Scientist: The target is retinol binding protein 1: MPADFNGYWKMLSNYNFEEYLKALDVNVAVRKIANMLKPDKDIIQTGDHMIIKTLSTFKNYIMEFDIGKEFEEDLSGVDDRKCMTSVTWDGDKLLCVQKGEKEGRGWTQWIEGDEMHLVRSWSRV

The starting minibinder is: MSERLLEAAAEFLFKYLRLIRVIREMRRRGIRDRRLYERARRLKRDGERAIQEIFEEEEAGPGFDNERARRRVLRWIREQKRIVAEYERSQ

Here is the predicted structure of the unmutated complex.
């Protein structure tokens, strides 16, 4: 197990999500909504099986997968429609690749001390 | 902002992002339905204006009508769903 993501993670900063929205030229008033959304994560990791729960007062999103196995993910609430997603280890980081109508989307998640970091990738269009 | 309004605003954000995506897909694939494309663009601007005005009304002080703001956001979301459904049927 390259890294241990188990636990309850309270969001400290929504900077990466706001920067993602800014790169999409999202209106500043709409971006203020994003700053009001600070969902926590509750992660259960058992070997190569992962359950990542994104928890908020308005909507929960549960992502469940085996590392190295492709699965269908419903991103209609956040990004695109459904996509084929895989999560693999890149050293001690989780590397997510989301294949839909556009390639190159995904995220990277890793731990530094007692902080978990998430960076989303997007295409400039 | 009330909890119910915040829930609507959160849904608005994600529907707004989906609408931007639909608009870009229409441009990339060529605009075959000009009326639908213009409706989508108008709705995008209407949503931006609605959110801006809601924040301005809330900042203006006590008496902010949370339920009226929520209904306005929900009306926008309903139209977004209609446009997206129409687009999806044409694919």
């Amino acid at each position: 197990m390259p890294a241990d993501f188990n636990g309850y993670w309270k969001m400290l900063s929504n900077y990466n999500f706001e920067e993602y929205l800014k790169a999409l030229d999202v209106n500043v008033a709409v971006r203020k909504i994003a700053n009001m959304l600070k969902p926590d994560k509750d992660i259960i990791q058992t070997g190569d099986h992962m359950i990542i729960k994104t928890l908020s007062t308005f909507k929960n999103y549960i992502m469940e997968f085996d590392i190295g196995k492709e699965f269908e993910e419903d991103l209609s609430g956040v990004d695109d429609r459904k996509c084929m997603t895989s999560v693999t280890w890149d050293g001690d980081k989780l590397l997510c690749v989301q294949k839909g109508e556009k390639e190159g989307r995904g995220w990277t998640q890793w731990i530094e001390g007692d902080e978990m970091h998430l960076v989303r990738s997007w295409s400039r269009v | 902002m009330s909890e119910r309004l915040l829930e609507a605003a959160a849904e608005f954000l994600f529907k707004y992002l989906r609408l931007i995506r639909v608009i870009r897909e229409m441009r990339r694939r060529g605009i075959r339905d000009r009326r639908l494309y213009e409706r989508a663009r108008r709705l995008k601007r209407d949503g931006e204006r609605a959110i801006q005005e809601i924040f301005e009304e809330e900042e203006a002080g006590p008496g902010f009508d949370n339920e009226r703001a929520r209904r306005r956001v929900l009306r926008w979301i309903r139209e977004q769903k209609r446009i997206v459904a129409e687009y999806e049927r044409s694919q």

Where do they meet?

Colleague: Binder helix 1 lies along a largely hydrophobic target patch, including Val30, Ile33, Met36 and Leu37, and reaches the loops carrying Val26, Phe58 and Val78. Helix 2 meets the target around Asn27 and Ala29. All structures and binding effects here are computed, so they may be mistaken.

Scientist: I'm tempted to drop the binder mutations alanine 9 to tyrosine and isoleucine 20 to arginine. Would I miss a better binder?

Colleague: Yes, predicted binding improves, making this the baseline. On helix 1, Tyr9 keeps target Ile33 and adds Met36. Ile20 only grazed target Val26, whereas Arg20 packs against it and hydrogen-bonds to the Leu24 backbone. Both longer side chains may contribute.

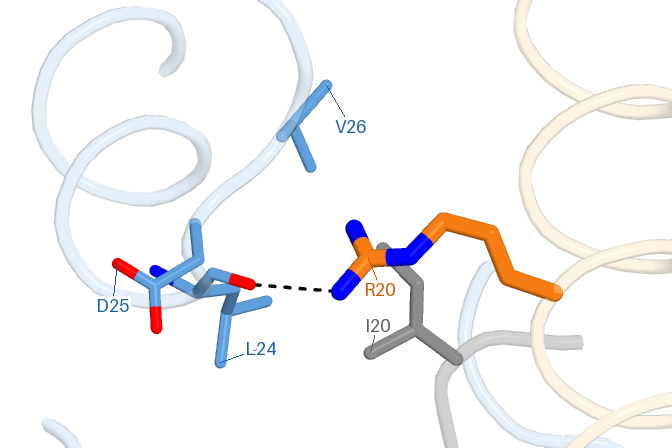
Isoleucine 20 to arginine beside target Leu24, Asp25 and Val26, with the old side chain gray, the new orange and the target blue. Only one of the repeated predictions is pictured each time, with dashes for its possible hydrogen bonds; the text goes by what most predictions agree on, which may be fewer bonds.

Scientist: Do isoleucine 51 to threonine and phenylalanine 55 to tyrosine make a weaker or stronger partner?

Colleague: Neither, in the prediction, so the baseline stays. On helix 2, the smaller Thr51 still covers target Ala29 and Ile33, while Tyr55 trades Ala29 and Met36 for Lys32.

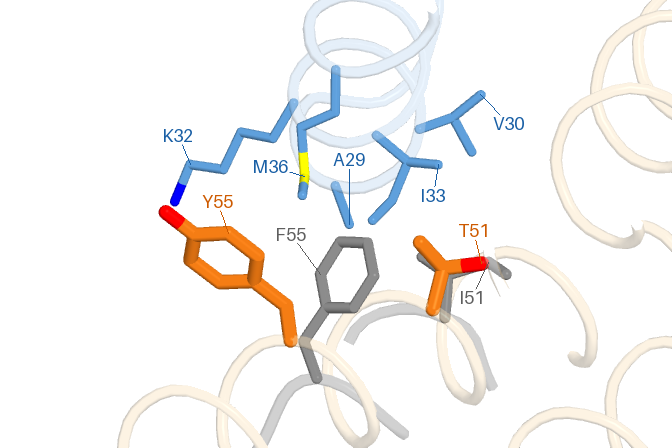
Isoleucine 51 to threonine and phenylalanine 55 to tyrosine near target Ala29, Lys32, Ile33 and Met36.

Scientist: Would you expect glutamate 7 to histidine with lysine 15 to alanine to loosen the hold?

Colleague: No, the modelled hold is about unchanged, and neither is kept. Glu7 brushed target Thr57 and Phe58; His7 bonds to the former's backbone and packs against the latter, without evident benefit. Position 15 makes no lasting contact either way.

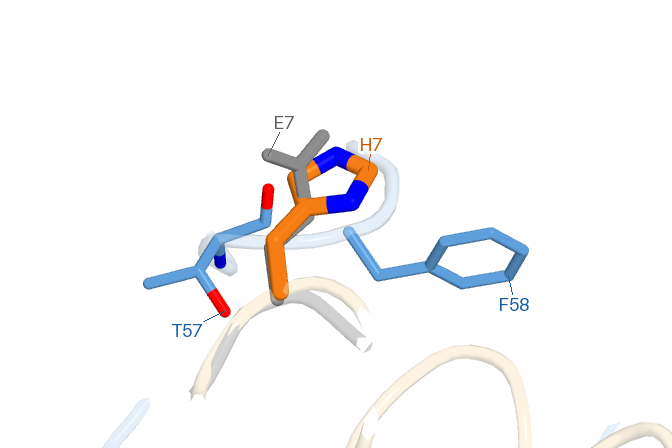
Glutamate 7 to histidine beside target Thr57 and Phe58.

Scientist: Would skipping lysine 15 to isoleucine with phenylalanine 55 to arginine cost me a better binder?

Colleague: No, predicted binding is similar, so the baseline stands. Ile15 also stays clear of the target. Arg55 keeps target Met36 and swaps Ala29 for Ile33, its hydrocarbon stem perhaps substituting for the ring.

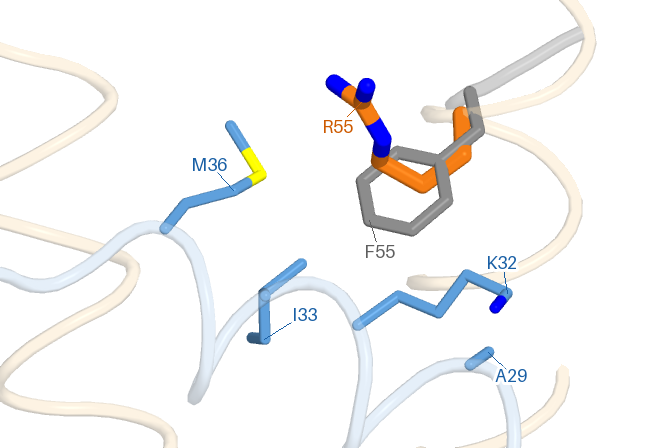
Phenylalanine 55 to arginine near target Ala29, Ile33 and Met36.

Scientist: Is glutamate 11 to threonine with phenylalanine 14 to proline weaker or stronger?

Colleague: Weaker, the prediction says. Glu11 rested on target Phe58, which Thr11 hardly reaches, and Pro14 loses the ring's contact with Gly77. Proline may also distort helix 1.

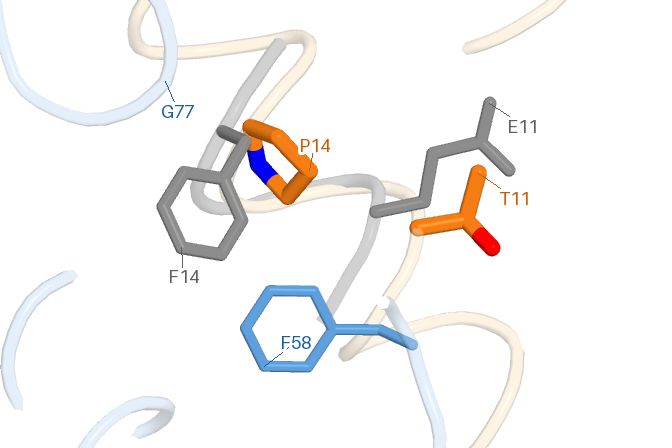
Glutamate 11 to threonine and phenylalanine 14 to proline near target Phe58 and Gly77.

Scientist: Would leucine 17 to threonine with isoleucine 51 to threonine loosen the hold?

Colleague: No, it is predicted to tighten greatly, and both enter the baseline. Leu17 touched target Leu21; Thr17 instead nestles against Gly77 and Val78 and hydrogen-bonds to Asp80. A small side chain with a hydroxyl plausibly suits that acidic loop. Thr51 retains Ala29 and Ile33 and appeared in a neutral pair earlier, so I suspect Thr17, though it isn't isolated.

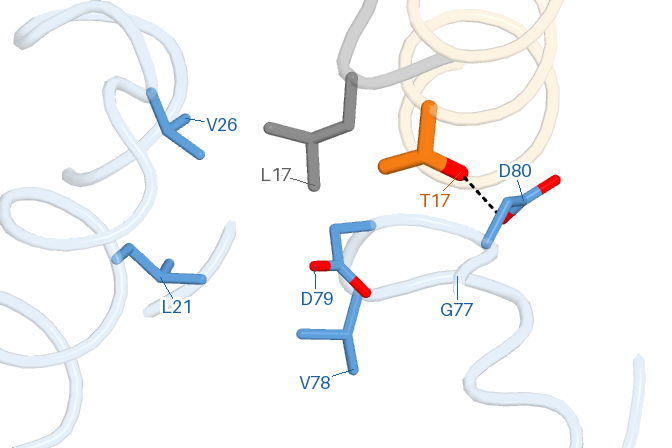
Leucine 17 to threonine near target Leu21, Gly77, Val78 and Asp80.

Scientist: Can I drop alanine 10 to valine with phenylalanine 55 to methionine?

Colleague: Yes, predicted binding falls sharply. Ala10 skimmed target Leu37 and Phe58, and Val10 presses against both, possibly crowding them. Met55 keeps Ala29 and Lys32 but gives up the ring's contacts with Ile33 and Met36.

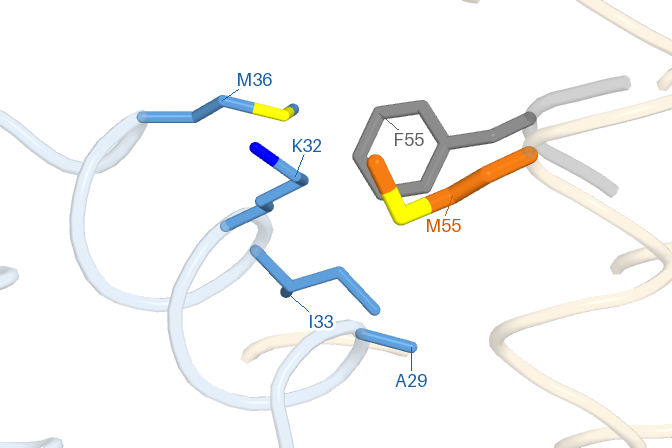
Phenylalanine 55 to methionine near target Ala29, Lys32, Ile33 and Met36.

Scientist: Weaker or stronger with methionine 1 to arginine and leucine 13 to alanine?

Colleague: Much weaker in the model, and the binder shifts. At the N-terminus, Arg1 keeps target Met36 but loses Ile33. Leu13 spanned Ile33, Ala34 and Leu37, while Ala13 meets Val30 and Ile33, probably underfilling this hydrophobic patch.

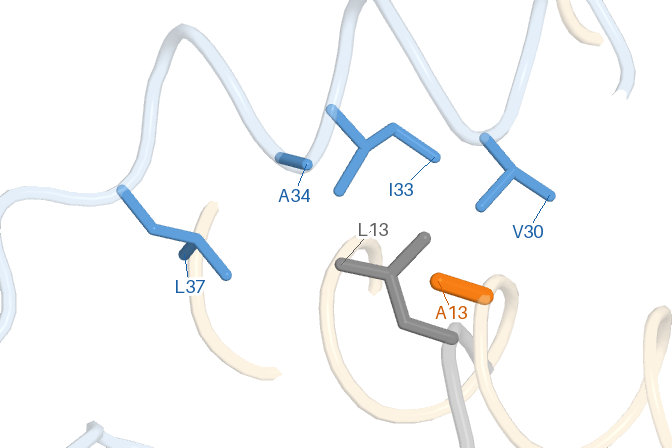
Leucine 13 to alanine near target Val30, Ile33, Ala34 and Leu37.

Scientist: Would alanine 10 to tyrosine with arginine 24 to phenylalanine loosen the hold?

Colleague: Yes, severely in the prediction, with no reliable bound arrangement. Tyrosine may not fit alanine's space beside target Leu37 and Phe58. Further along helix 1, phenylalanine cannot reproduce Arg24's hydrogen bond to the target's Asp79 backbone.

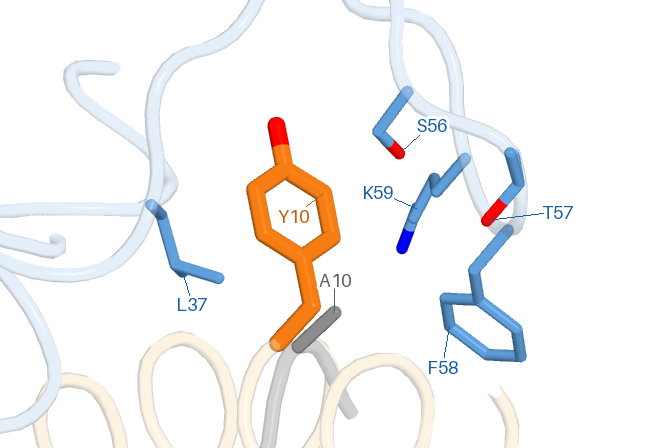
Alanine 10 to tyrosine near target Leu37, Thr57 and Phe58.

Scientist: Would I miss anything by dropping arginine 20 to tyrosine with arginine 21 to leucine?

Colleague: No, expected binding is far poorer, and the placement is uncertain. In the baseline, Arg20 bonds to the backbone of target Leu24 and Asp25, and Arg21 lies against Asp80. Removing positive charges beside these acidic loops may hurt.

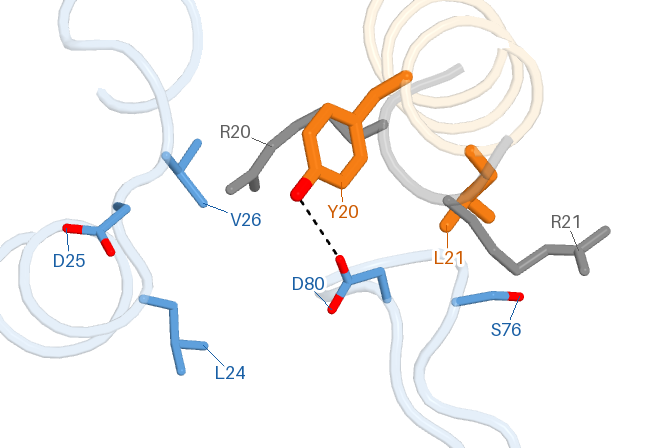
Arginine 20 to tyrosine and arginine 21 to leucine near target Leu24, Asp25 and Asp80.

Scientist: Do glutamate 11 to glutamine and glutamate 48 to arginine weaken or strengthen binding?

Colleague: They weaken it greatly in the prediction, leaving no trustworthy pose. Glu11 rested on target Phe58, and Glu48, on helix 2, against Asn27. Charge may matter, but those contacts don't explain so large a loss.

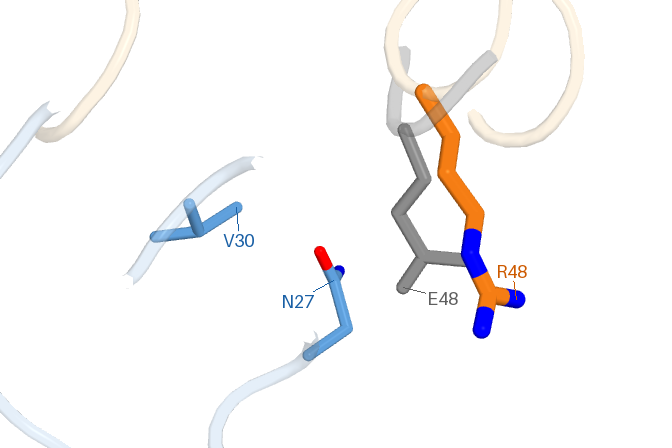
Glutamate 48 to arginine near target Asn27 and Val30.

Scientist: Should arginine 20 to histidine with glutamate 48 to alanine loosen the hold?

Colleague: Yes, the predicted loss is large, again without a dependable pose. Histidine may be too short for Arg20's bonds to the target backbone, and alanine too short for Asn27.

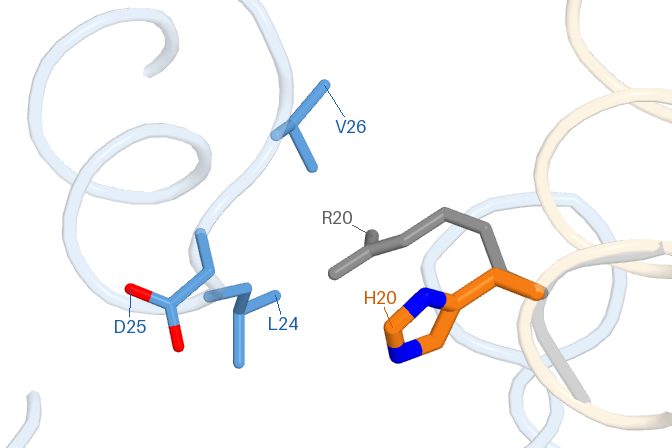
Arginine 20 to histidine, overlaid on the baseline's pose, near target Leu24, Asp25 and Val26.

Scientist: Is glutamate 11 to tyrosine with glutamate 48 to serine safe to drop?

Colleague: Yes, computed binding is much worse, and the binder can't be placed confidently. The glutamates that met target Phe58 and Asn27 are both gone, so their roles remain entangled.

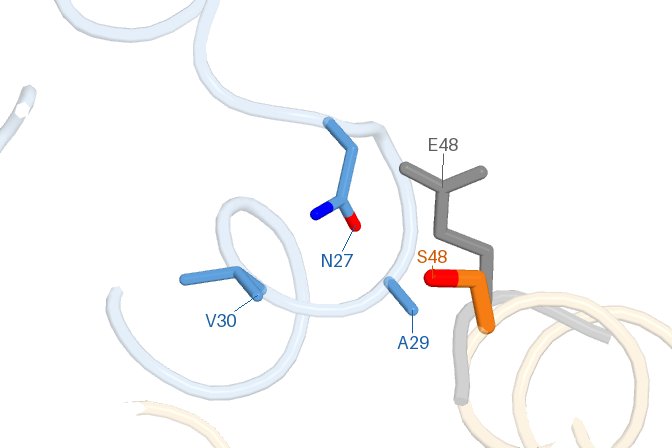
Glutamate 48 to serine near target Asn27, Ala29 and Val30.

Scientist: Is leucine 6 to phenylalanine with glutamate 7 to histidine a weaker or stronger partner?

Colleague: Far weaker, as modelled. Phe6 keeps target Leu37 and adds Thr57, which position 7 still touches, but Thr17 loses its bond to target Asp80. His7 seemed tolerated on the earlier baseline, so the bulkier Phe6 may be nudging the helix.

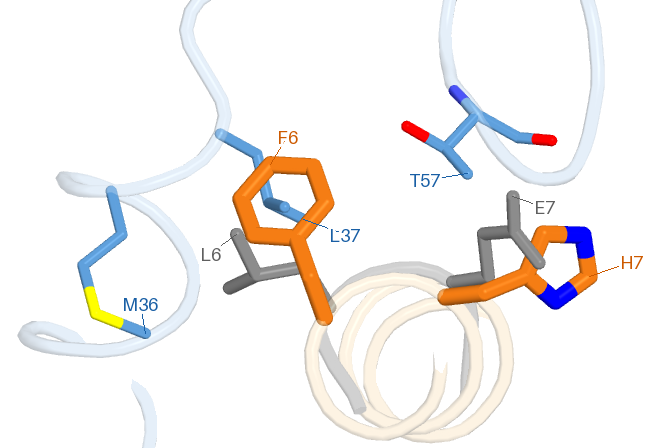
Leucine 6 to phenylalanine and glutamate 7 to histidine near target Met36, Leu37 and Thr57.

Scientist: Would phenylalanine 14 to glutamine with arginine 20 to methionine loosen the hold?

Colleague: Yes, the predicted hold is far looser. Phe14 bridged target Phe58, Lys59, Ser76 and Gly77, whereas Gln14 merely grazes Lys59 and Tyr61. Met20 cannot donate arginine's hydrogen bonds, and Thr17's bond goes too.

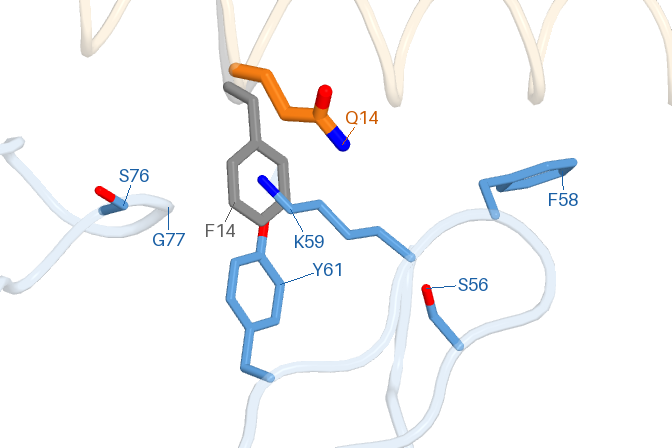
Phenylalanine 14 to glutamine near target Phe58, Lys59, Tyr61, Ser76 and Gly77.

Scientist: Would dropping methionine 1 to leucine with arginine 20 to lysine forfeit a better binder?

Colleague: No, predicted binding declines steeply. Leu1 keeps target Met36 but loses Ile33. Lys20 only brushes Asp25 and Val26, without the backbone bonds, and Thr17 releases Asp80. Positive charge alone may not replace arginine's branched, hydrogen-bonding tip.

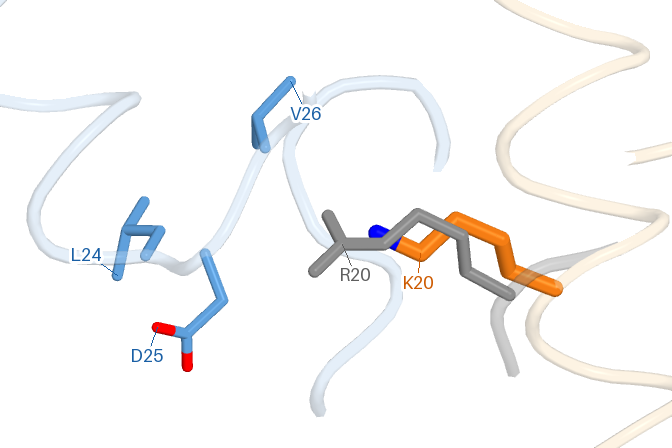
Arginine 20 to lysine beside target Leu24, Asp25 and Val26.

Scientist: Do alanine 10 to leucine and phenylalanine 14 to tyrosine give a weaker or stronger partner?

Colleague: Much weaker by prediction, with no convincing pose. Both add bulk where the baseline meets target Phe58, so crowding is plausible.

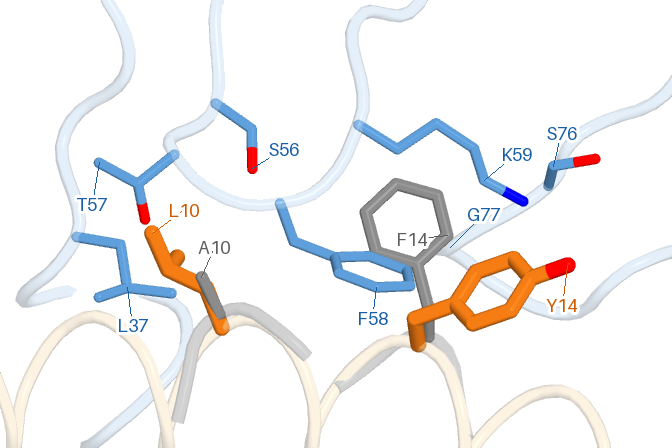
Alanine 10 to leucine and phenylalanine 14 to tyrosine, overlaid on the baseline's pose, near target Leu37, Phe58 and Gly77.

Scientist: Which design comes out best?

Colleague: The round six baseline, carrying Tyr9, Thr17, Arg20 and Thr51. It is predicted to bind far better than the start, with a confidently modelled interface: MSERLLEAYAEFLFKYTRLRRVIREMRRRGIRDRRLYERARRLKRDGERATQEIFEEEEAGPGFDNERARRRVLRWIREQKRIVAEYERSQ

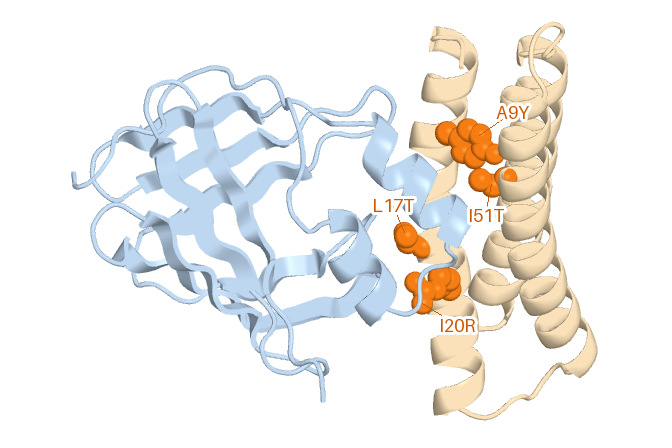
The final complex, with the target pale blue, the binder pale orange and the side chains that differ from the start as orange spheres.

Scientist: So what does this target want?

Colleague: The predictions favor hydrophobic cover for the target's Ile33 patch from binder Met1, Tyr9, Leu13 and Phe55, with Phe14 bridging the Phe58 and Gly77 loops. The acidic loops suit hydrogen-bond donors: Thr17 at target Asp80, which also forms a salt bridge with binder Arg18, and Arg20 and Arg24 at the target backbone. Positions 15 and 51 look more forgiving.

They disfavor enlarging binder positions 6 or 10, shrinking Leu13, or replacing Phe14, Arg20 or the glutamates at 11 and 48. Since the mutations come in pairs, each single-position preference remains an inference.